# Reshaping a nanobody against fluorescence recovery protein

Our target, cyanobacterial fluorescence recovery protein: MMQVSEITWTETEKEIAQQAFKKAYDREIMALIDYVQDQSDKIAKIEDVWYLHDFLSARRHQIDGKYDYRYSVLLFVFAQLLKEGWLYLEDIQGLEREKVSKISALSRM

Our starting nanobody: QVQLQQSGGGLVQAGGSLRLSCAASGRTYGIVYTGWFRQAPGKEREFVGGIRRSRGITTYADSVRGRFTISRDDAKATVYLQMNSLKPEDTAVYYCATSPEASGPTEVTRYGIWGQGTQVTVSS

Backbone model:
């Protein structure tokens, strides 16, 4: 619908959103690094290597597409990050309650 | 999506033991730390202990140190809470939860995915 052009972000909200976005990204990247370290210790056959390769390729593609910092889609991005556990509600509690409520509701869809 | 399925609770006499299980399914690469929490009636949920995925480092709340042991079975994607020398004050609903943070956070707000809870009741 036409609601995207009606969503406003104050300068304070933009700072909160930028920090929340970065925190979620850093958490996912650190978890991916931890996963690679953990899986590397379990490699026994070449098939394990190919599995790890395919997994990382898919995750890089997903991450590159998911972390989209455009204000027009940012509520949906935050909802996905909340659903996946990378974003915490406390990271975004400084946003207007209406935005927080919408992010929470979208994360359940 | 990650789901956590808990099992192993129940009623036990003081001094007894129980083992709780927390089995993860789905995309588990974001499970860097698994924490156990408990909530007694009328109280807030409190950290009990946890285990980091890499290196298996464990941390325990002072109230349970020496009595509770956290372990895991990587093949089953399951974390266990072994509770020994149980006391009536250990009576609570116990929850497992996961966090992407390796630091082992003790705050409920740092855990994004939660198990359903299991009742542990310790009678005197």

The site is mostly helical, taking in the target's Arg27 to Lys42, Phe55 and Arg59, and the stretch from Lys83 to Glu90, whose loop carries Trp86 and Tyr88. Numbering runs sequentially along each chain, with no antibody scheme. All structures and effects come from prediction, and real binding may differ.

Each step modifies the best design so far and is judged against it. Substitutions carry forward only when I say they are kept.

## Val32 to Lys

We begin in CDR1 with Val32 to Lys, and predicted affinity falls sharply. Valine rests against the target's Ala31 and Asp34; with lysine, the model cannot place the nanobody reliably. A long, charged side chain probably fits poorly here, even with an aspartate nearby.

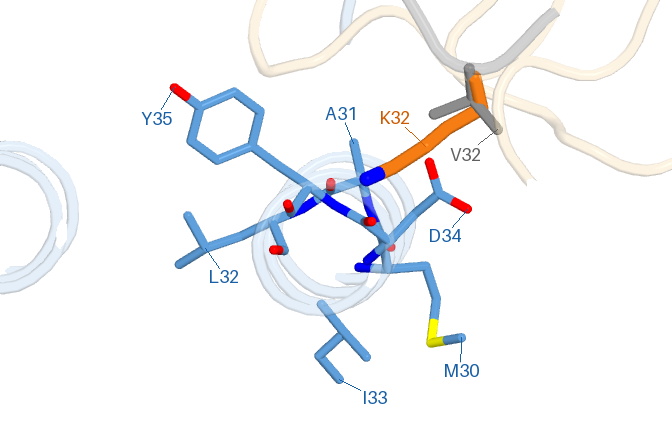
Val32 to Lys, overlaid on the earlier pose near target Ala31 and Asp34, with the old side chain gray, the new one orange and target residues blue. Only one of the repeated predictions is pictured each time, with dashes for its possible hydrogen bonds; a bond that most other predictions lack is treated as absent in the text.

## Gly30 to Ile and Ser54 to Gly

With Gly30 to Ile in CDR1 and Ser54 to Gly in CDR2, the modelled interface improves, and both are kept. Glycine at 30 only grazes the target, whereas isoleucine packs against its Gly85 and Trp86. Position 54 gives up a hydrogen bond to target Asp34. The added packing may outweigh that loss, but we cannot separate the substitutions.

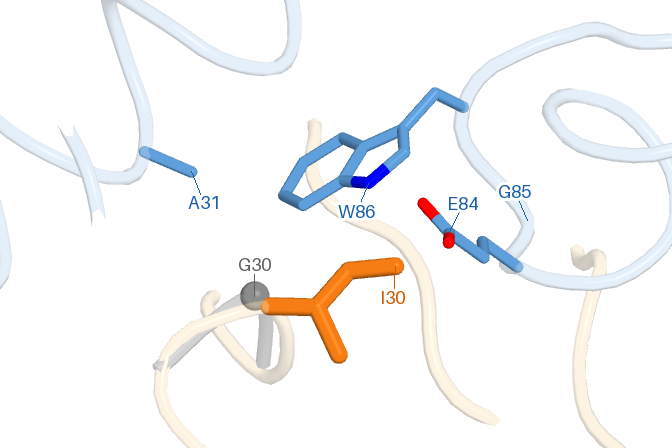
Gly30 to Ile beside target Ala31, Gly85 and Trp86.

## Tyr29 to Ile and Ile113 to Met

Tyr29 to Ile in CDR1, with Ile113 to Met in CDR3, is predicted to weaken binding greatly. Look at what the tyrosine does: it hydrogen-bonds to target Glu28 and nestles among Leu32, Tyr35, Phe55, Arg59 and Trp86. Isoleucine merely brushes Phe55, and the nanobody shifts. Methionine gains packing on target Glu84, apparently too little to compensate.

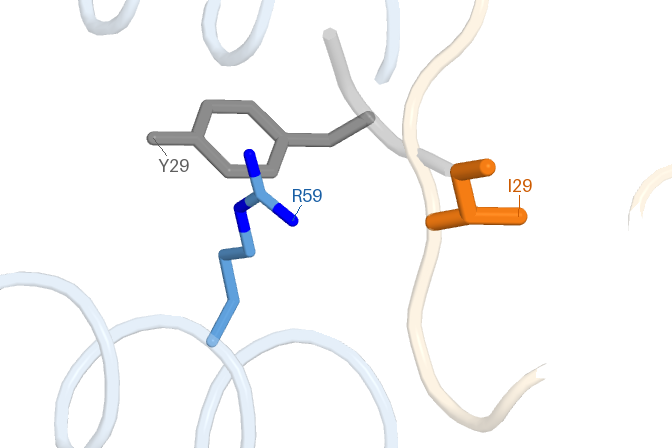
Tyr29 to Ile near target Arg59, with the old binder overlaid on the new pose.

## Val32 to Tyr and Arg53 to Ser

Next come Val32 to Tyr and, in CDR2, Arg53 to Ser, a pair predicted to be very harmful. No dependable pose emerges. Arg53 normally forms a salt bridge with target Asp34, hydrogen-bonds to the Ala31 backbone and lies against Tyr35 and Asp38. Serine lacks that reach and charge, while tyrosine may crowd Ala31; either could be responsible.

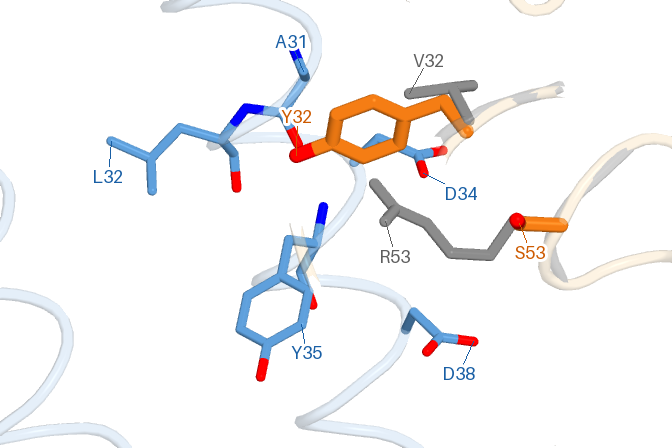
Val32 to Tyr and Arg53 to Ser, overlaid on the earlier pose near target Ala31, Asp34, Tyr35 and Asp38.

## Arg27 to Tyr and Gly112 to Arg

The modelled interface deteriorates badly with Arg27 to Tyr in CDR1 and Gly112 to Arg in CDR3. Locally, both look attractive. Tyrosine replaces a like-charge encounter with target Arg59 by a hydrogen bond, and the new arginine bonds to the backbone of target Leu82. But the binder's Tyr29 loses hold of target Glu28, so the cost may lie elsewhere in the interface.

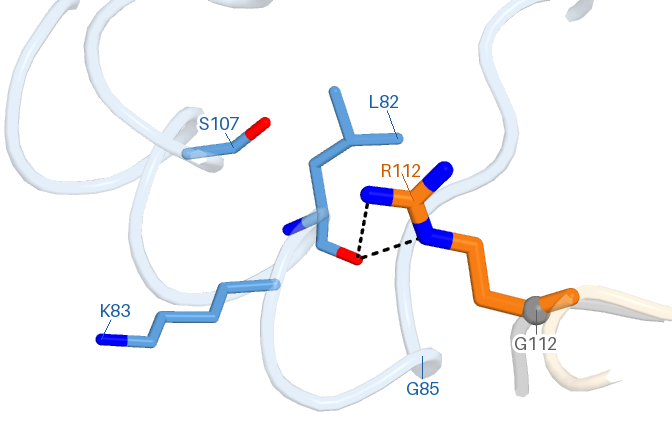
Gly112 to Arg near target Leu82, Lys83 and Gly85.

## Ser99 to Ala and Thr109 to Arg

In CDR3, Ser99 to Ala with Thr109 to Arg lowers predicted affinity. Position 99 loses a glancing contact with target Tyr88, and position 109 trades its hydrogen bond to target Glu90 for a salt bridge and packing. The binder's Arg27 also loses a hydrogen bond to target Gln62. These contacts offer no clear explanation.

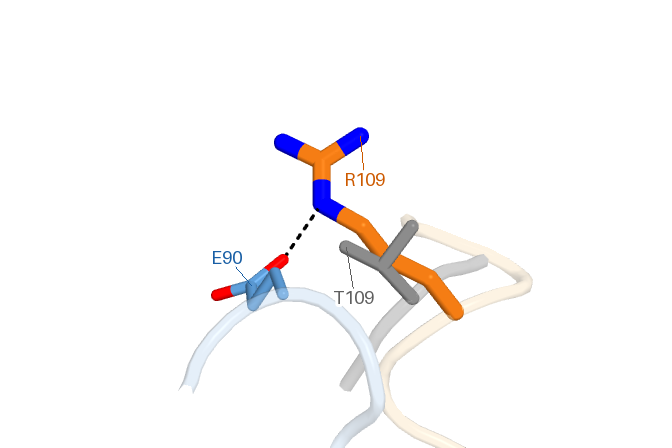
Thr109 to Arg beside target Glu90.

## Ile30 to Ser

Returning to CDR1, Ile30 to Ser is predicted to strengthen binding, and we keep it. Serine still packs on target Trp86, though no longer on Gly85, and the binder's Arg110 is no longer close to the like-charged target Arg27. That relief may help; hydrophobic bulk at 30 seems unnecessary.

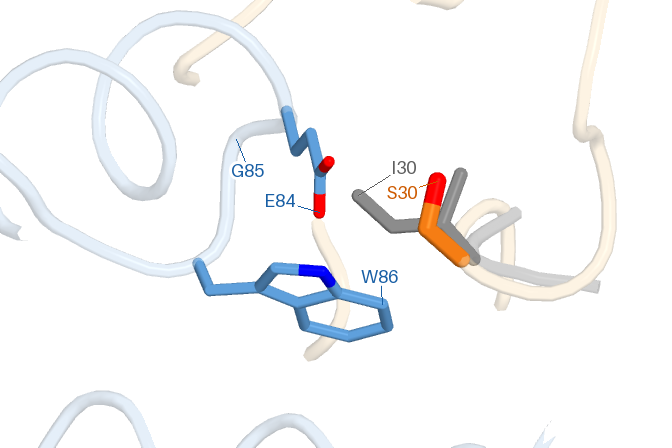
Ile30 to Ser near target Glu84, Gly85 and Trp86.

## Tyr29 to Val and Arg110 to Ser

Predicted affinity falls steeply when Tyr29 to Val joins Arg110 to Ser in CDR3. Valine touches the target's Tyr35, Phe55 and Trp86 but misses Glu28, Leu32 and Arg59. Serine preserves a backbone hydrogen bond to target Tyr88, but loses arginine's packing there and its salt bridge to Glu90. Both shortenings plausibly contribute.

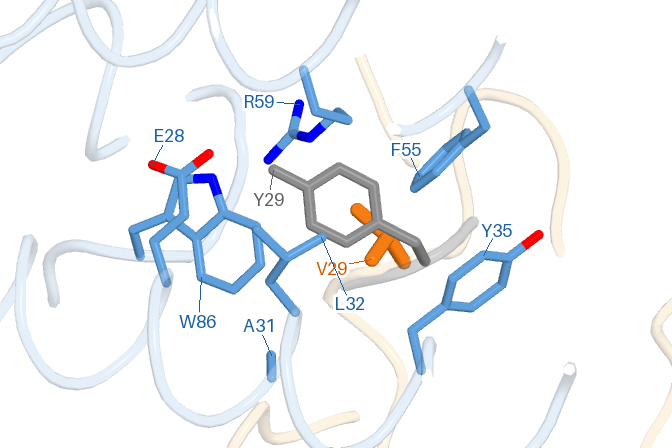
Tyr29 to Val among target Glu28, Leu32, Tyr35, Phe55, Arg59 and Trp86.

## Val32 to Ile and Arg110 to Gly

Val32 to Ile with Arg110 to Gly is predicted to be severely harmful, leaving the pose uncertain. Glycine removes the side chain that engages target Tyr88 and Glu90, and may loosen CDR3. Isoleucine adds only a little bulk beside target Ala31, but this pairing cannot tell us whether it is tolerated.

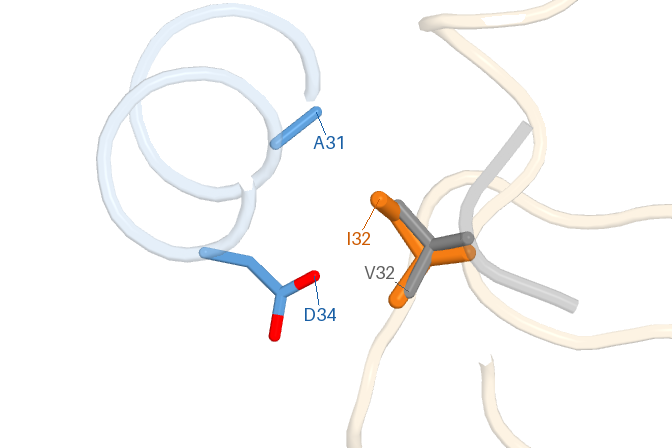
Val32 to Ile near target Ala31 and Asp34.

## Glu101 to Pro

On its own, Glu101 to Pro in CDR3 makes the modelled interface deteriorate drastically. Glutamate hydrogen-bonds to target Tyr88 and packs against it; with proline, no convincing complex forms. Proline lacks the polar side chain and, directly after the binder's Pro100, may force the loop out of shape.

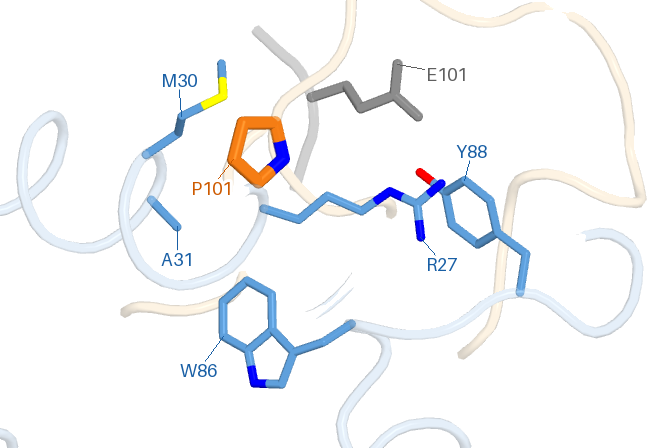
Glu101 to Pro near target Arg27, Trp86 and Tyr88.

## Tyr29 to Arg and Thr109 to Ile

Now take Tyr29 to Arg with Thr109 to Ile: predicted binding is far weaker, and the model settles on no trustworthy pose. Arginine would bring positive charge into a largely hydrophobic pocket bordered by target Arg59. Isoleucine, meanwhile, has no hydroxyl to offer target Glu90.

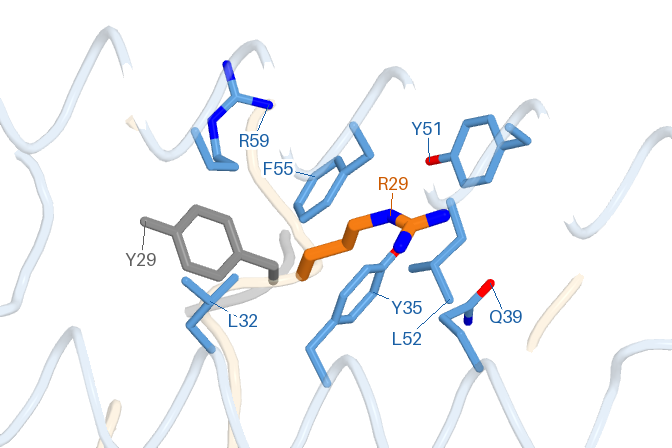
Tyr29 to Arg, overlaid on the earlier pose near target Leu32, Tyr35, Phe55 and Arg59.

## Tyr29 to Arg and Thr109 to Lys

Pair Tyr29 to Arg with Thr109 to Lys instead, and predicted affinity again plunges. Lysine could in principle complement target Glu90, yet the placement remains unresolved. Suspicion falls on the shared loss of the tyrosine, although neither step isolates it.

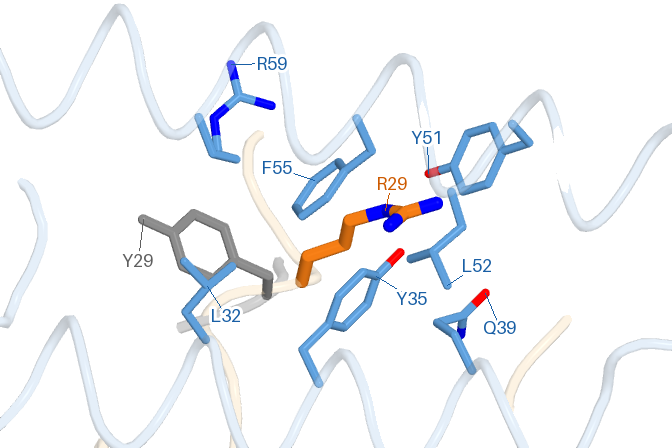
Tyr29 to Arg in this variant, overlaid on the earlier pose near target Tyr35, Phe55 and Arg59.

## Ser99 to Val

Ser99 to Val is predicted to weaken binding substantially. Valine packs against target Tyr88, which serine hardly reaches, but the binder's Arg110 loses its own packing on that residue. The branched side chain may displace a more useful neighbor.

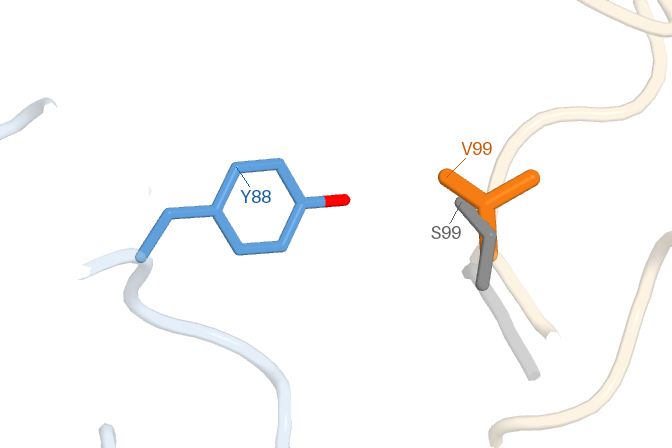
Ser99 to Val beside target Tyr88.

## Gly54 to Arg and Thr109 to His

Together, Gly54 to Arg and Thr109 to His are predicted to be helpful, and both are kept. Where glycine only skims target Asp38, arginine packs against Gln37 and Asp38, hydrogen-bonds to Gln37 and forms a salt bridge with Asp41. Positive charge suits this acidic helix face. Histidine retains the hydrogen bond to target Glu90 and adds packing, so either substitution could supply the gain.

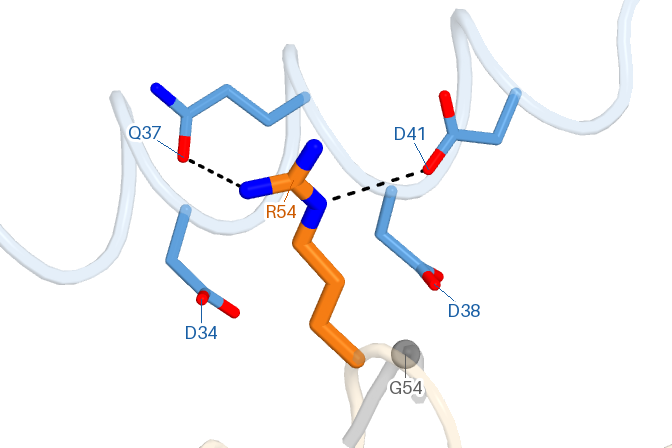
Gly54 to Arg along target Asp34, Gln37, Asp38 and Asp41.

## Arg53 to Pro

Arg53 to Pro brings a large fall in predicted affinity. Proline holds none of arginine's contacts with the target's Ala31, Asp34, Tyr35 and Asp38. The binder's Arg54 and Arg55 pair with Asp34 instead, and Arg54 leaves target Gln37. Nearby charge apparently cannot replace this arginine, though proline may also distort the loop.

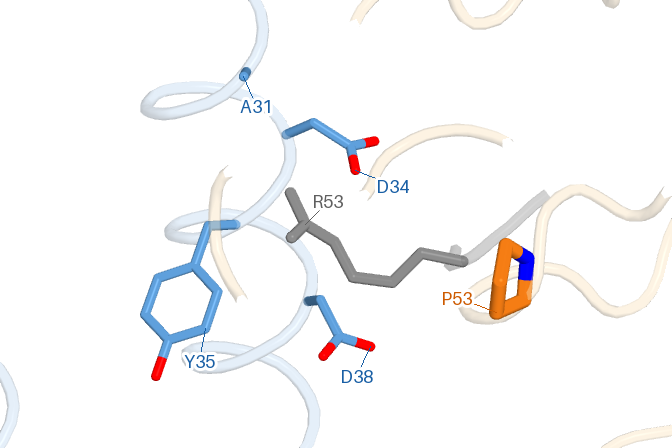
Arg53 to Pro near target Ala31, Asp34, Tyr35 and Asp38.

## Ser30 to Leu and Glu101 to Ile

With Ser30 to Leu and Glu101 to Ile, the modelled interface deteriorates markedly. Leucine packs on target Trp86, as serine does, but isoleucine loses the hydrogen bond to Tyr88 and scarcely meets it. The binder's Tyr29 also loses contact with target Glu28 and Leu32. New salt bridges to target Asp41 and Glu90 do not seem to offset this.

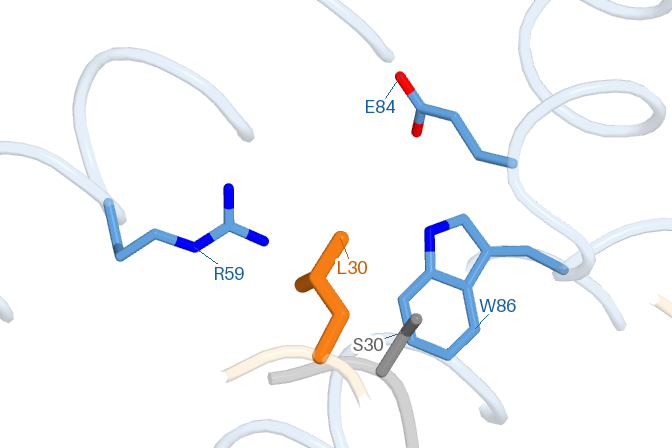
Ser30 to Leu near target Arg59, Glu84 and Trp86.

## Pro100 to Ser

Pro100 to Ser, in CDR3, is predicted to be harmful. Serine keeps proline's packing on target Arg27 and Trp86 but loses Tyr88, as does the binder's Glu101. Proline's rigid ring probably holds this stretch in position.

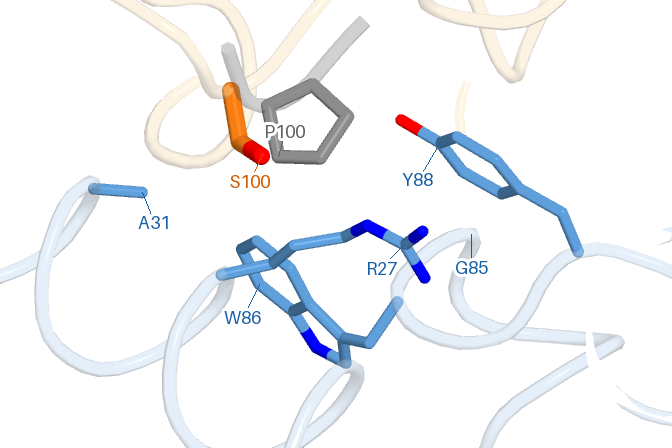
Pro100 to Ser near target Arg27, Trp86 and Tyr88.

## What this target wants

The best design overall carries Gly30 to Ser, Ser54 to Arg and Thr109 to His. Its interface is modelled with confidence, and its predicted binding is far stronger than at the start.

Here is its sequence: QVQLQQSGGGLVQAGGSLRLSCAASGRTYSIVYTGWFRQAPGKEREFVGGIRRRRGITTYADSVRGRFTISRDDAKATVYLQMNSLKPEDTAVYYCATSPEASGPTEVHRYGIWGQGTQVTVSS

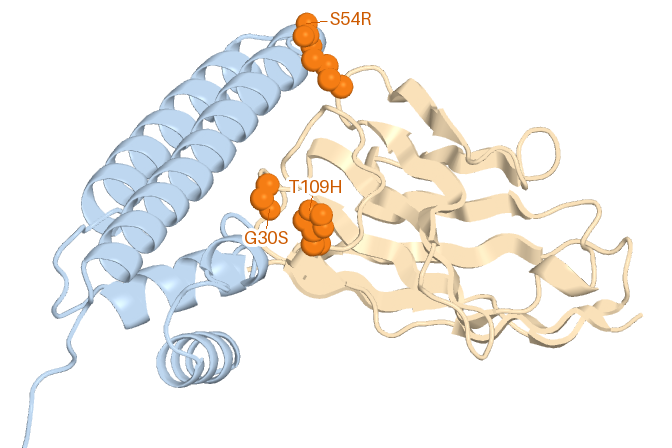
The final complex, with the target pale blue, the binder pale orange and side chains that differ from the start as orange spheres.

In CDR1, the predictions favor tyrosine at 29, its ring filling the pocket around target Tyr35, Phe55 and Trp86 and its hydroxyl available to Glu28. They prefer serine to isoleucine at 30, and compact valine at 32.

In CDR2, they favor Arg53 against target Asp34, with Arg54 extending toward Gln37 and Asp41. In CDR3, they favor Ser99, rigid Pro100, polar Glu101 and long Arg110 around target Tyr88, with histidine at 109 hydrogen-bonding to Glu90. Support for Arg54, His109 and Arg110 comes only from paired substitutions.

They discourage aliphatic or charged replacements at 29, lysine at 32, valine at 99 and proline at 53 or 101. Above all, they warn against gaining a new contact while disturbing the hold on the Tyr29 pocket or on target Tyr88.